User: How can a binder hold a surface where greasy side chains lie between histidines and a cluster of acids? That is the problem posed by this site on a Rieske domain-containing protein from Actinomycetota.

Target sequence: MTGVRACVLSDLADGAALRVEIDGRPVALVRLGDRVHAIDDTCSHADVSLAEGDVDVDECALECWKHGSLFDLETGEALTLPAIKPVAVHAVSLEADEVFVTLAGSATSTEGPGACWEGIA

Starting minibinder: QSSEPFSERALDILMFIINLFKEDGEAGKEALRKFLEILREQEADEDLLDSIEEAMEELSDEEFRRRMARWIRRQKRKRKKRKKKKKKQ

Predicted structure:
């Protein structure tokens, strides 16, 4: 099993974001060229959908529409204020023309070692 | 209300204050706190202002300045895009 089937790749336009539900959790999928990124759809500061925000192709990031918090699609880190905390990044695999998502915590993550706070505390 | 939390003038003032952090972090923080008070009196988005103050408190000066400056630059870029779209009709 390569994760949960989220969508057909052709349904996710280049430079677009799509909200999907993976095992009851909302996830924002973002396509940048031949890569698809998956992060939590709920902004870490406000209860709004990140998939409704703006994709920044040049910075590989997704911007929340409410206050303009910018999240790195590879690390989930908040790159700008007002959000401080990161959002979870989920694993994505592409098989043929289908997108599969594995939620963080259900499999080994490629996120850096330690929690978000260890490098700063 | 609006998706634009601050006026262009407010963004310019914020950027000026953030640049003061390079020379004197305490003076920069004091200036920012005073300006945020002014914005609070004029603007209703207290959640954003509270979040900026929280970030200043929790992040190192360098990290706060970096993330805040990036946020300001992006806000100004978005305002320029809106103006261009309106002119094109």
């Amino acid at each position: 099993m390569t994760g949960v089937r989220a969508c057909v790749l052709s349904d996710l336009a280049d430079g677009a974001a799509l909200r999907v539900e993976i095992d009851g959790r909302p996830v924002a999928l973002v396509r940048l060229g031949d890569r698809v990124h998956a992060i939590d759809d709920t902004c870490s500061h406000a209860d709004v959908s990140l998939a409704e925000g703006d994709v920044d192709v040049d910075e590989c990031a997704l911007e929340c529409w409410k206050h303009g918090s910018l999240f790195d699609l590879e690390t989930g880190e908040a790159l700008t204020l007002p959000a401080i905390k990161p959002v979870a990044v989920h694993a994505v695999s592409l098989e043929a023309d289908e997108v599969f998502v594995t939620l963080a915590g259900s499999a080994t993550s490629t996120e850096g070692p330690g929690a978000c706070w260890e490098g700063i505390a | 209300q609006s998706s634009e939390p601050f006026s262009e003038r407010a963004l310019d003032i914020l950027m000026f204050i953030i640049n003061l952090f390079k020379e004197d972090g305490e003076a920069g923080k004091e200036a920012l706190r005073k300006f945020l008070e002014i914005l609070r009196e004029q603007e209703a988005d207290e959640d954003l202002l509270d979040s900026i103050e929280e970030a200043m408190e929790e992040l190192s000066d360098e990290e706060f300045r970096r993330r805040m400056a990036r946020w300001i630059r992006r806000q100004k870029r978005k305002r320029k895009k809106r103006k261009k779209k309106k002119k094109k009709q």

Advisor: It has to cover nonpolar groups while giving polar ones partners to replace the water they lose. Every structure and outcome here is computed, with each verdict resting on a predicted interface and not on an experiment.

In the starting model, binder Asp45, Leu48 and Ser51, in and just before helix 3, meet the target patch formed by His45, His67 and Pro82. Binder Ala55, also in helix 3, joins Phe64, Arg67, Met68 and Trp71 of helix 4 around target Leu81. Binder Arg70, Arg74 and Lys78 face the target's acidic Asp56, Glu59 and Glu63.

User: What happens with leucine in place of Phe64 and isoleucine in place of Lys78?

Advisor: Predicted affinity is far lower than for the starting design. Leu64 still touches target Leu81, but binder Ala55 no longer does. Ile78 only grazes target Glu63, where lysine makes a salt bridge. Both thinner packing and the missing charge could contribute.

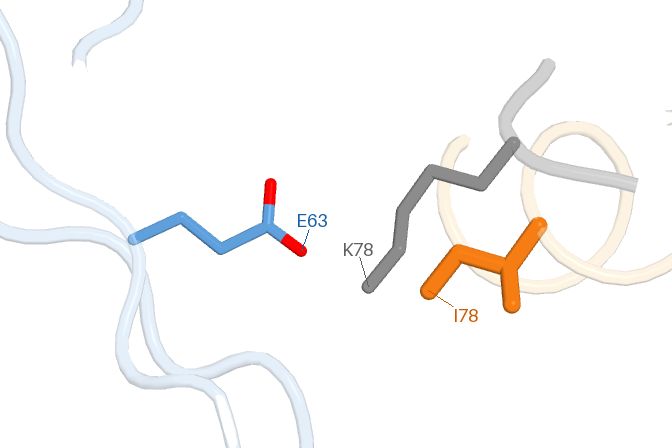
Isoleucine in place of Lys78 near target Glu63, with the old side chain gray, the new one orange and the target blue. Each close-up shows one of several predicted models, with close polar atoms joined by dashes; the text goes by what most predictions agree on, which may be fewer bonds.

User: And glutamate in place of Asp47, glutamine in place of Leu59 and asparagine in place of Arg74?

Advisor: This variant is predicted to bind much worse. Arg74 pairs with target Asp56, Glu59 and Glu63 and rests on Leu70, whereas short, neutral asparagine offers only a hydrogen bond to Glu63. The gains, including Glu47 pairing with target Lys66 and Gln59 meeting target Ile84, apparently do not compensate.

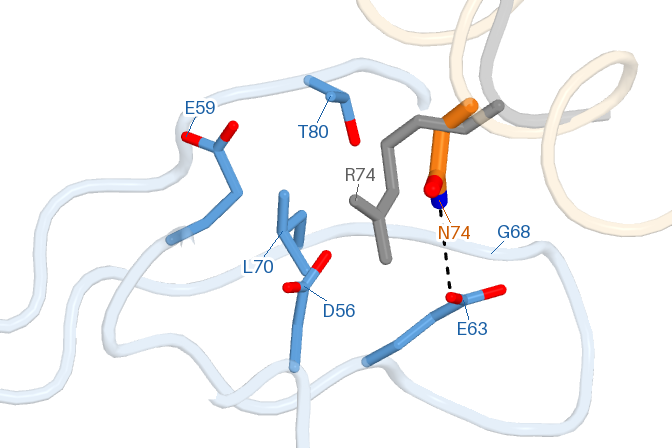
Asparagine in place of Arg74, with target Asp56, Glu59, Glu63 and Leu70.

User: What about phenylalanine in place of Leu48 and leucine in place of Ala55?

Advisor: It is predicted to bind far more weakly. Leu48 normally lies against target His67 and Pro82, and Ala55 against target Leu81 and Ile84. Larger side chains may crowd this face of helix 3, but the variant cannot be placed reliably, so its contacts are unknown.

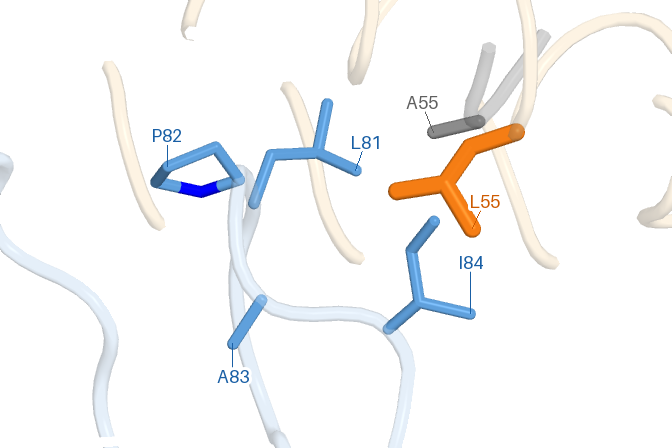
Leucine in place of Ala55, with target Leu81, Pro82 and Ile84.

User: How does the binder fare with proline in place of Asp47, arginine in place of Glu58 and glutamine in place of Arg74?

Advisor: Its predicted affinity is much lower, and no dependable binding geometry emerges. Asp47 and Glu58 only skim the target to begin with. Glutamine lacks the charge behind Arg74's salt bridges, and proline could disturb helix 3, though neither explanation is isolated.

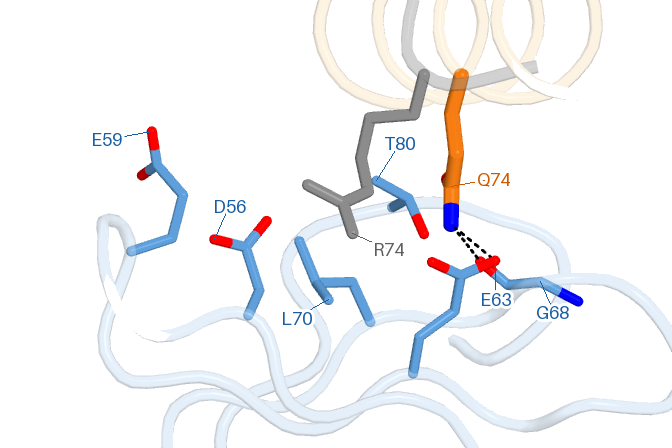
Glutamine in place of Arg74, with target Asp56, Glu59 and Glu63.

User: Suppose it has glycine in place of Ser51, leucine in place of Arg67 and leucine in place of Trp71?

Advisor: Then it is predicted to bind far worse. Glycine loses serine's hydrogen bond to target His45. Both leucines still touch target Leu81, but Arg67's hydrogen bond to the target backbone at Ala78 disappears, as do Trp71's at His67 and Leu81. Nonpolar contact alone seems a poor replacement for these directional bonds.

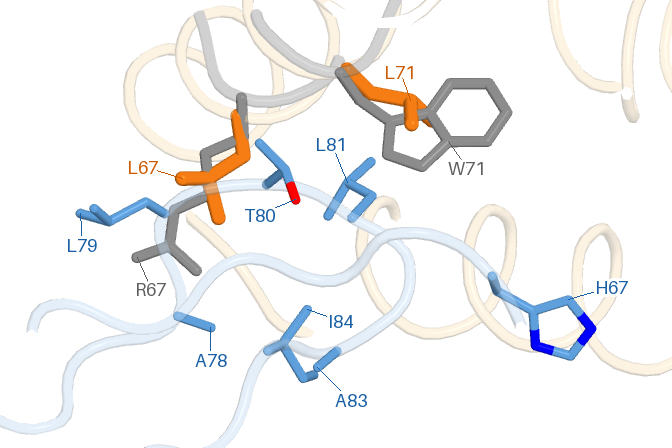
Leucine in place of both Arg67 and Trp71, with target His67, Ala78, Leu79, Thr80 and Leu81.

User: What follows from proline in place of Glu46 and serine in place of Ala69?

Advisor: Predicted affinity is about the same. Neither position has a lasting target contact before or after, which probably explains the tolerance. Binder Glu58 settles against target Ile84 without evident benefit. The starting sequence remains the best design so far.

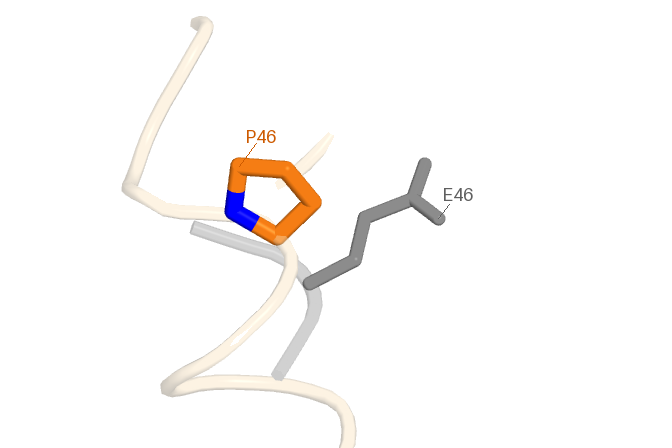
Proline in place of Glu46, with no target residue near enough to show.

User: And leucine in place of Ala55, histidine in place of Arg67 and phenylalanine in place of Lys78?

Advisor: That combination is predicted to bind much more weakly. Its position on the target is too uncertain to read contacts from. Plausible causes include crowding near target Leu81, histidine falling short of the backbone at target Ala78, and the lack of a charge opposite target Glu63.

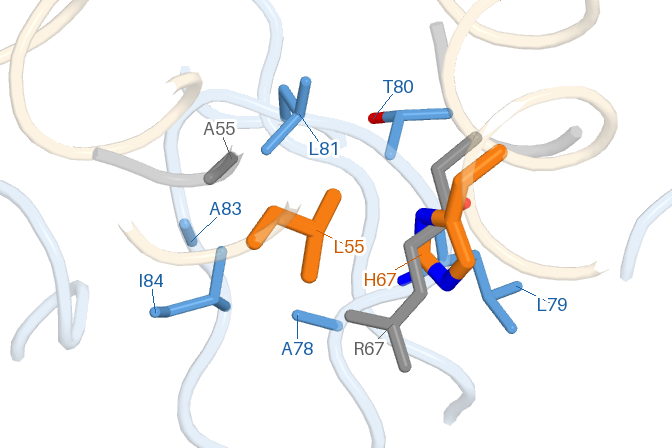
Histidine in place of Arg67 and leucine in place of Ala55, with target Ala78, Leu81 and Ile84.

User: What about serine in place of Asp45, leucine in place of Ser51 and leucine in place of Lys78?

Advisor: Predicted affinity is far lower. Ser45 hardly reaches target His67, Leu51 touches target His45 and Pro82 without serine's hydrogen bond, and Leu78 cannot form the salt bridge to target Glu63. Each substitution removes a polar interaction, so the cost may be shared.

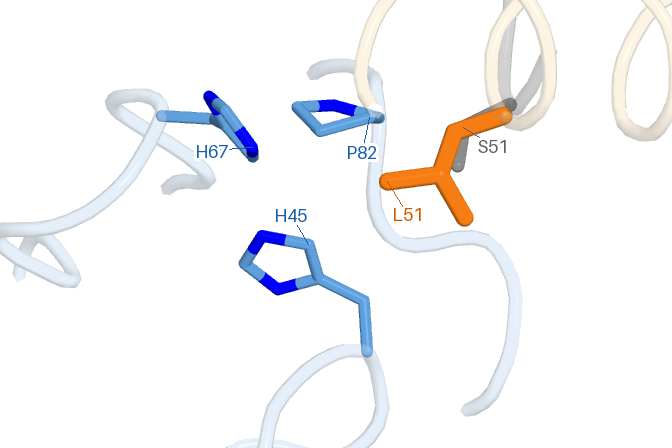
Leucine in place of Ser51, with target His45, His67 and Pro82.

User: What do leucine in place of Pro5 and arginine in place of Lys22 do?

Advisor: The variant is predicted to bind better and becomes the best design so far, so both substitutions carry forward. Pro5, in the binder's opening loop, has no regular partner, whereas leucine reaches target His67. Position 22, in helix 1, makes no stable contact either way. Covering the histidine ring is a plausible source of the gain, though the pair is not separated. Binder Glu58 also meets target Ile84.

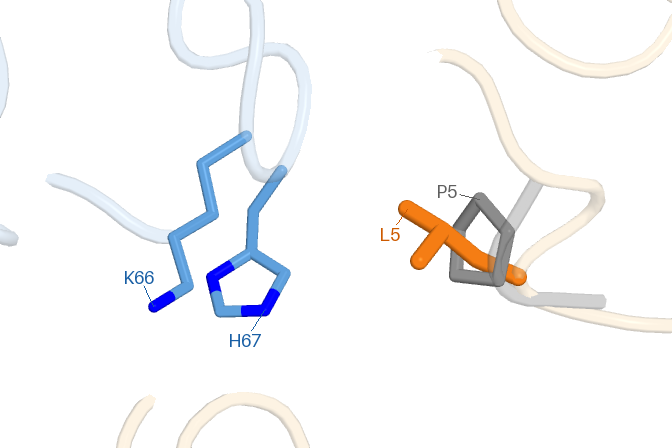
Leucine in place of Pro5, with target Lys66 and His67.

User: From there, what about glutamate in place of Asp45, phenylalanine in place of Leu48 and alanine in place of Arg74?

Advisor: It is predicted to bind much worse, with no trustworthy arrangement of the complex. Alanine cannot reproduce Arg74's salt bridges to target Asp56 and Glu63, and the larger residues at 45 and 48 may fit poorly around target His67.

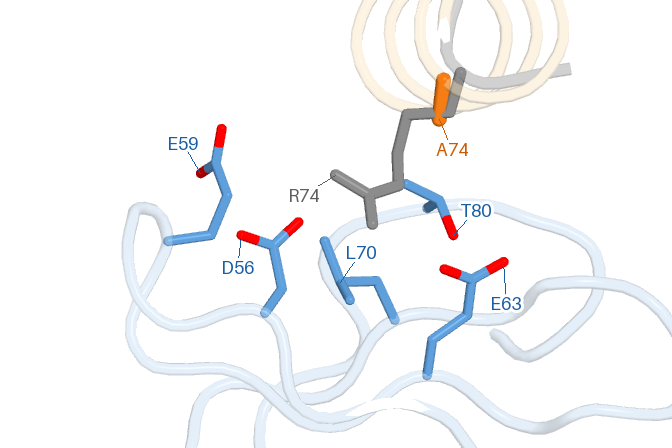
Alanine in place of Arg74, with target Asp56, Glu59, Glu63 and Leu70.

User: And asparagine in place of Gln1 with proline in place of Asp45?

Advisor: Predicted affinity is lower. Position 1 has no consistent partner in either form, while Pro45 gives up aspartate's hydrogen bond and packing with target His67. That loss is the likelier cause, even though binder Asp47 picks up a hydrogen bond to the same histidine.

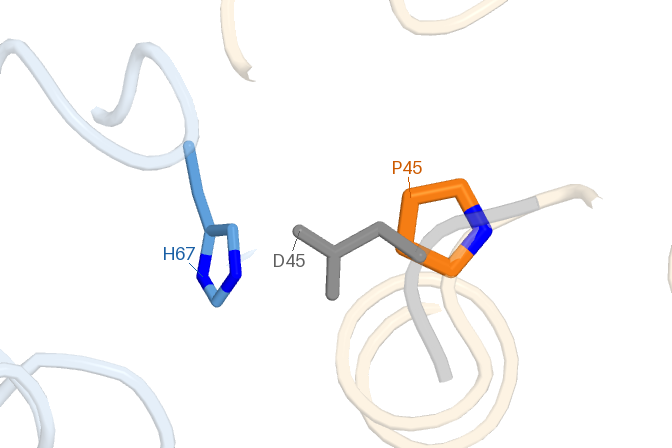
Proline in place of Asp45, with target His67.

User: What happens with phenylalanine in place of Met68, serine in place of Ala69 and alanine in place of Lys85?

Advisor: Predicted affinity is higher, and all three helix 4 substitutions join the best design so far. Like methionine, Phe68 lies on target Leu81, and its rigid ring may cover that side chain better. Binder positions 69 and 85 have no persistent contacts, while binder Arg67 gains a salt bridge to target Glu77. No single substitution can take the credit.

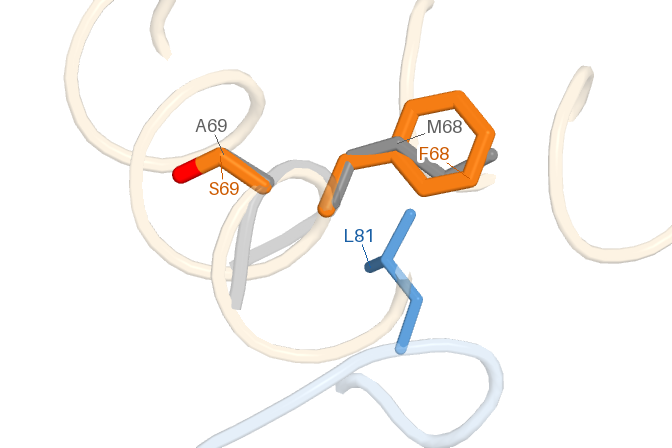
Phenylalanine in place of Met68 and serine in place of Ala69, with target Leu81.

User: How about proline in place of Glu4, threonine in place of Ile13 and alanine in place of Lys87?

Advisor: Predicted affinity is essentially unchanged, and the substitutions are not kept. These positions, in the opening loop, helix 1 and the end of helix 4, do not steadily engage the target with either side chain.

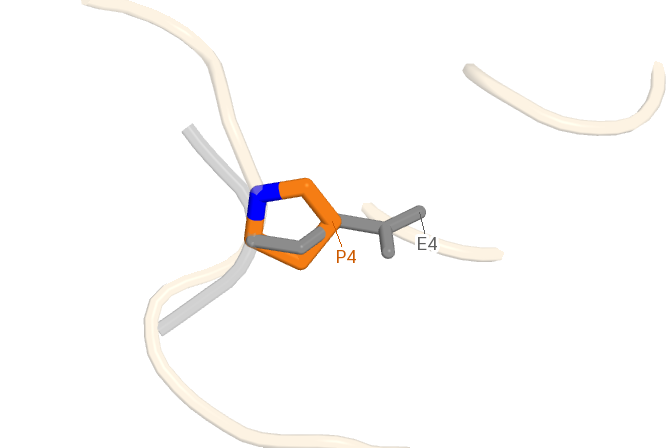
Proline in place of Glu4, with no target residue close enough to appear.

User: What of arginine in place of Leu48, isoleucine in place of Leu59 and tryptophan in place of Phe64?

Advisor: This variant is predicted to bind far more weakly. Arg48 keeps target His67 but loses Pro82, Ile59 leaves target Ile84, and binder Leu5 comes off target His67. Trp64 still meets target Leu81. Together, the substitutions seem to erode the nonpolar cover on both sides of that leucine.

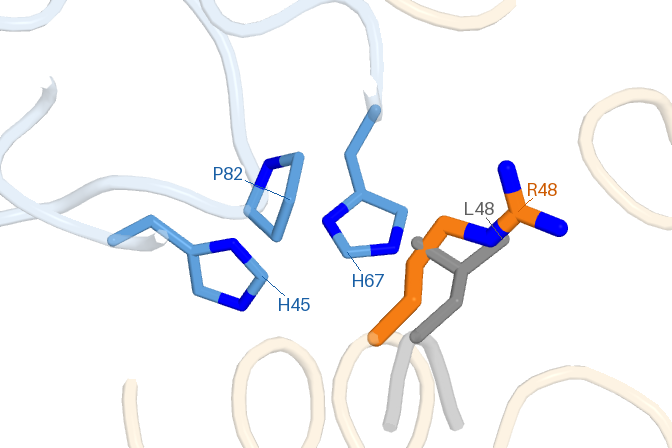
Arginine in place of Leu48, with target His45, His67 and Pro82.

User: And glycine in place of Glu26, arginine in place of Glu58 and alanine in place of Lys86?

Advisor: It is predicted to bind about as well, so the best design so far stands. Arg58 retains the contact with target Ile84 despite nearing the like charge of target Lys85, and positions 26 and 86 lack regular partners. Binder Arg67 loses its salt bridge to target Glu77, which suggests that this pairing is dispensable.

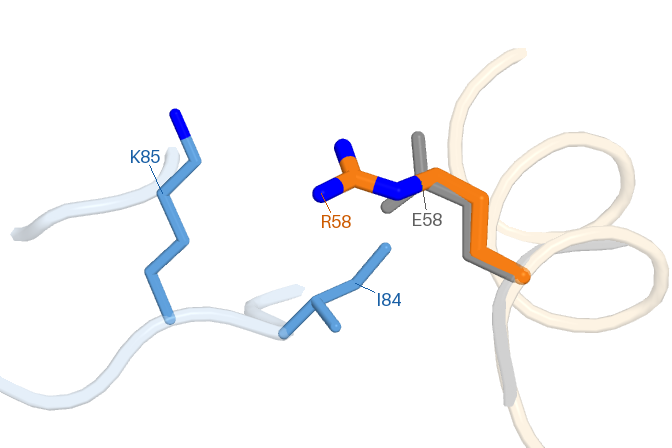
Arginine in place of Glu58, with target Ile84 and Lys85.

User: What comes of lysine in place of Asp45 and valine in place of Ala55?

Advisor: A much lower predicted affinity. Lys45 loses aspartate's hold on target His67. Val55 touches target Pro82 and Ile84 as well as Leu81, but binder Leu59 leaves Ile84 and binder Arg67 leaves Leu81. The branched side chain may be gaining contacts at its neighbours' expense.

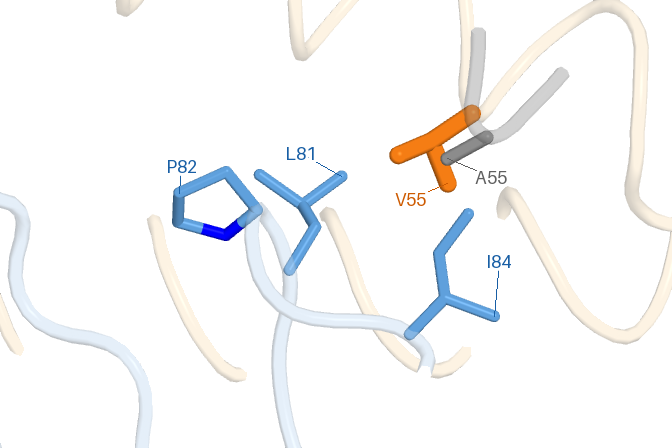
Valine in place of Ala55, with target Leu81, Pro82 and Ile84.

User: What about arginine in place of Phe68 and glutamate in place of Arg70?

Advisor: The design is predicted to bind far worse. Arg70's salt bridge to target Glu59 gives way to two neighbouring negative charges, and its contact with target Leu79 goes. Arg68 still touches target Leu81 but brings a charge to a greasy spot. Both mismatches probably matter.

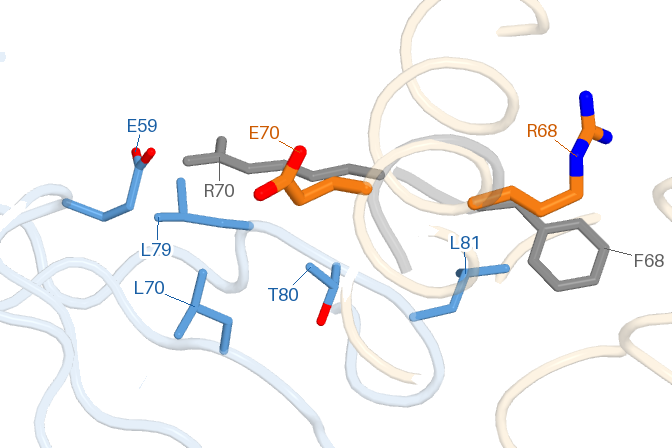
Glutamate in place of Arg70 and arginine in place of Phe68, with target Glu59, Leu79, Thr80 and Leu81.

User: And isoleucine in place of Leu5 with glutamate in place of Lys78?

Advisor: It is predicted to bind more weakly. Ile5 still rests on target His67, whereas Glu78 loses lysine's pairing with target Glu63. The charge reversal is the more obvious explanation, although isoleucine's different shape may contribute.

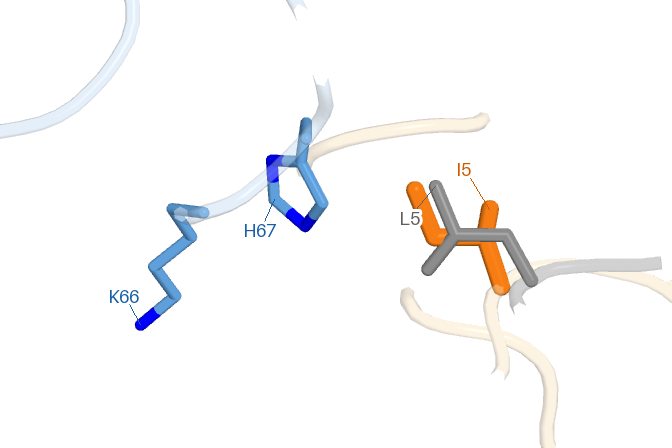
Isoleucine in place of Leu5, with target Lys66 and His67.

User: What happens with threonine in place of Glu58, proline in place of Leu59 and leucine in place of Phe68?

Advisor: Predicted affinity is far lower. Thr58 keeps target Ile84 and Leu68 keeps target Leu81, while Pro59, in the loop after helix 3, loses Ile84. The contacts alone hardly explain so large a drop; proline may reshape the loop, or leucine may fill less space than the ring.

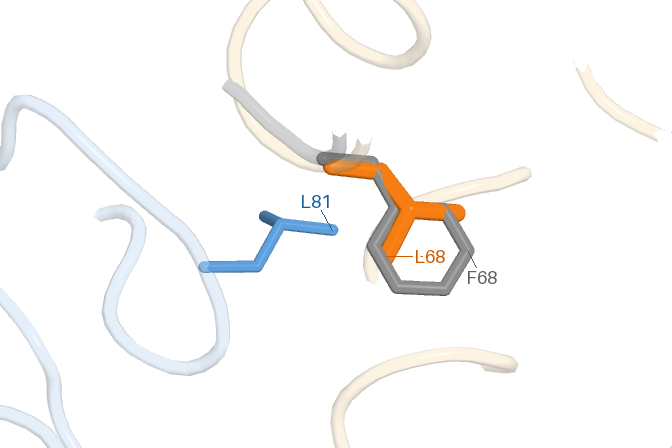
Leucine in place of Phe68, with target Leu81.

User: Which design is best overall, and what does this target want?

Advisor: The best has leucine in place of Pro5, arginine in place of Lys22, phenylalanine in place of Met68, serine in place of Ala69 and alanine in place of Lys85. It is predicted to bind more tightly than the start, with a confidently modelled interface.

Its sequence: QSSELFSERALDILMFIINLFREDGEAGKEALRKFLEILREQEADEDLLDSIEEAMEELSDEEFRRRFSRWIRRQKRKRKKRKKAKKKQ

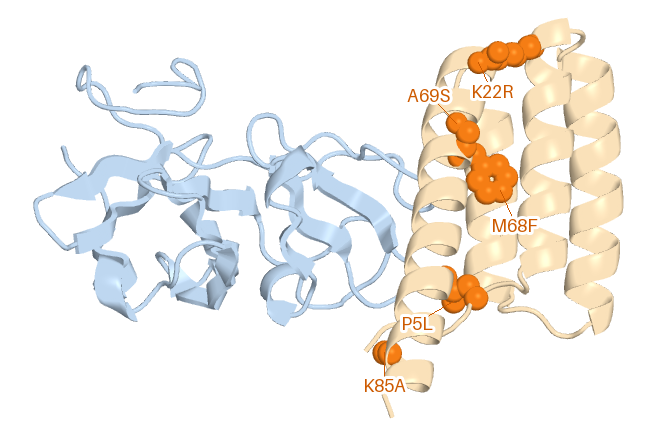
The whole complex, with the target pale blue, the binder pale orange and side chains that differ from the start as orange spheres.

The predictions favor nonpolar cover for target Leu81 and Ile84, supplied by aromatic Phe64 and Phe68, a small Ala55, and Leu59. At the target's histidines, they favor hydrogen bonds from binder Asp45 and Ser51, with Leu5 and Leu48 against His67. Along helix 4, they favor Arg67 and Trp71, which combine packing with bonds to the target backbone, and positive Arg70, Arg74 and Lys78 opposite the acids.

Because the substitutions come in groups, each position's role is an inference. On that evidence, the predictions argue against extra bulk at binder positions 48 and 55, proline at 45 or 59, charge at 68, purely greasy replacements for the hydrogen-bonding residues, and neutral or acidic side chains facing the target's acidic cluster.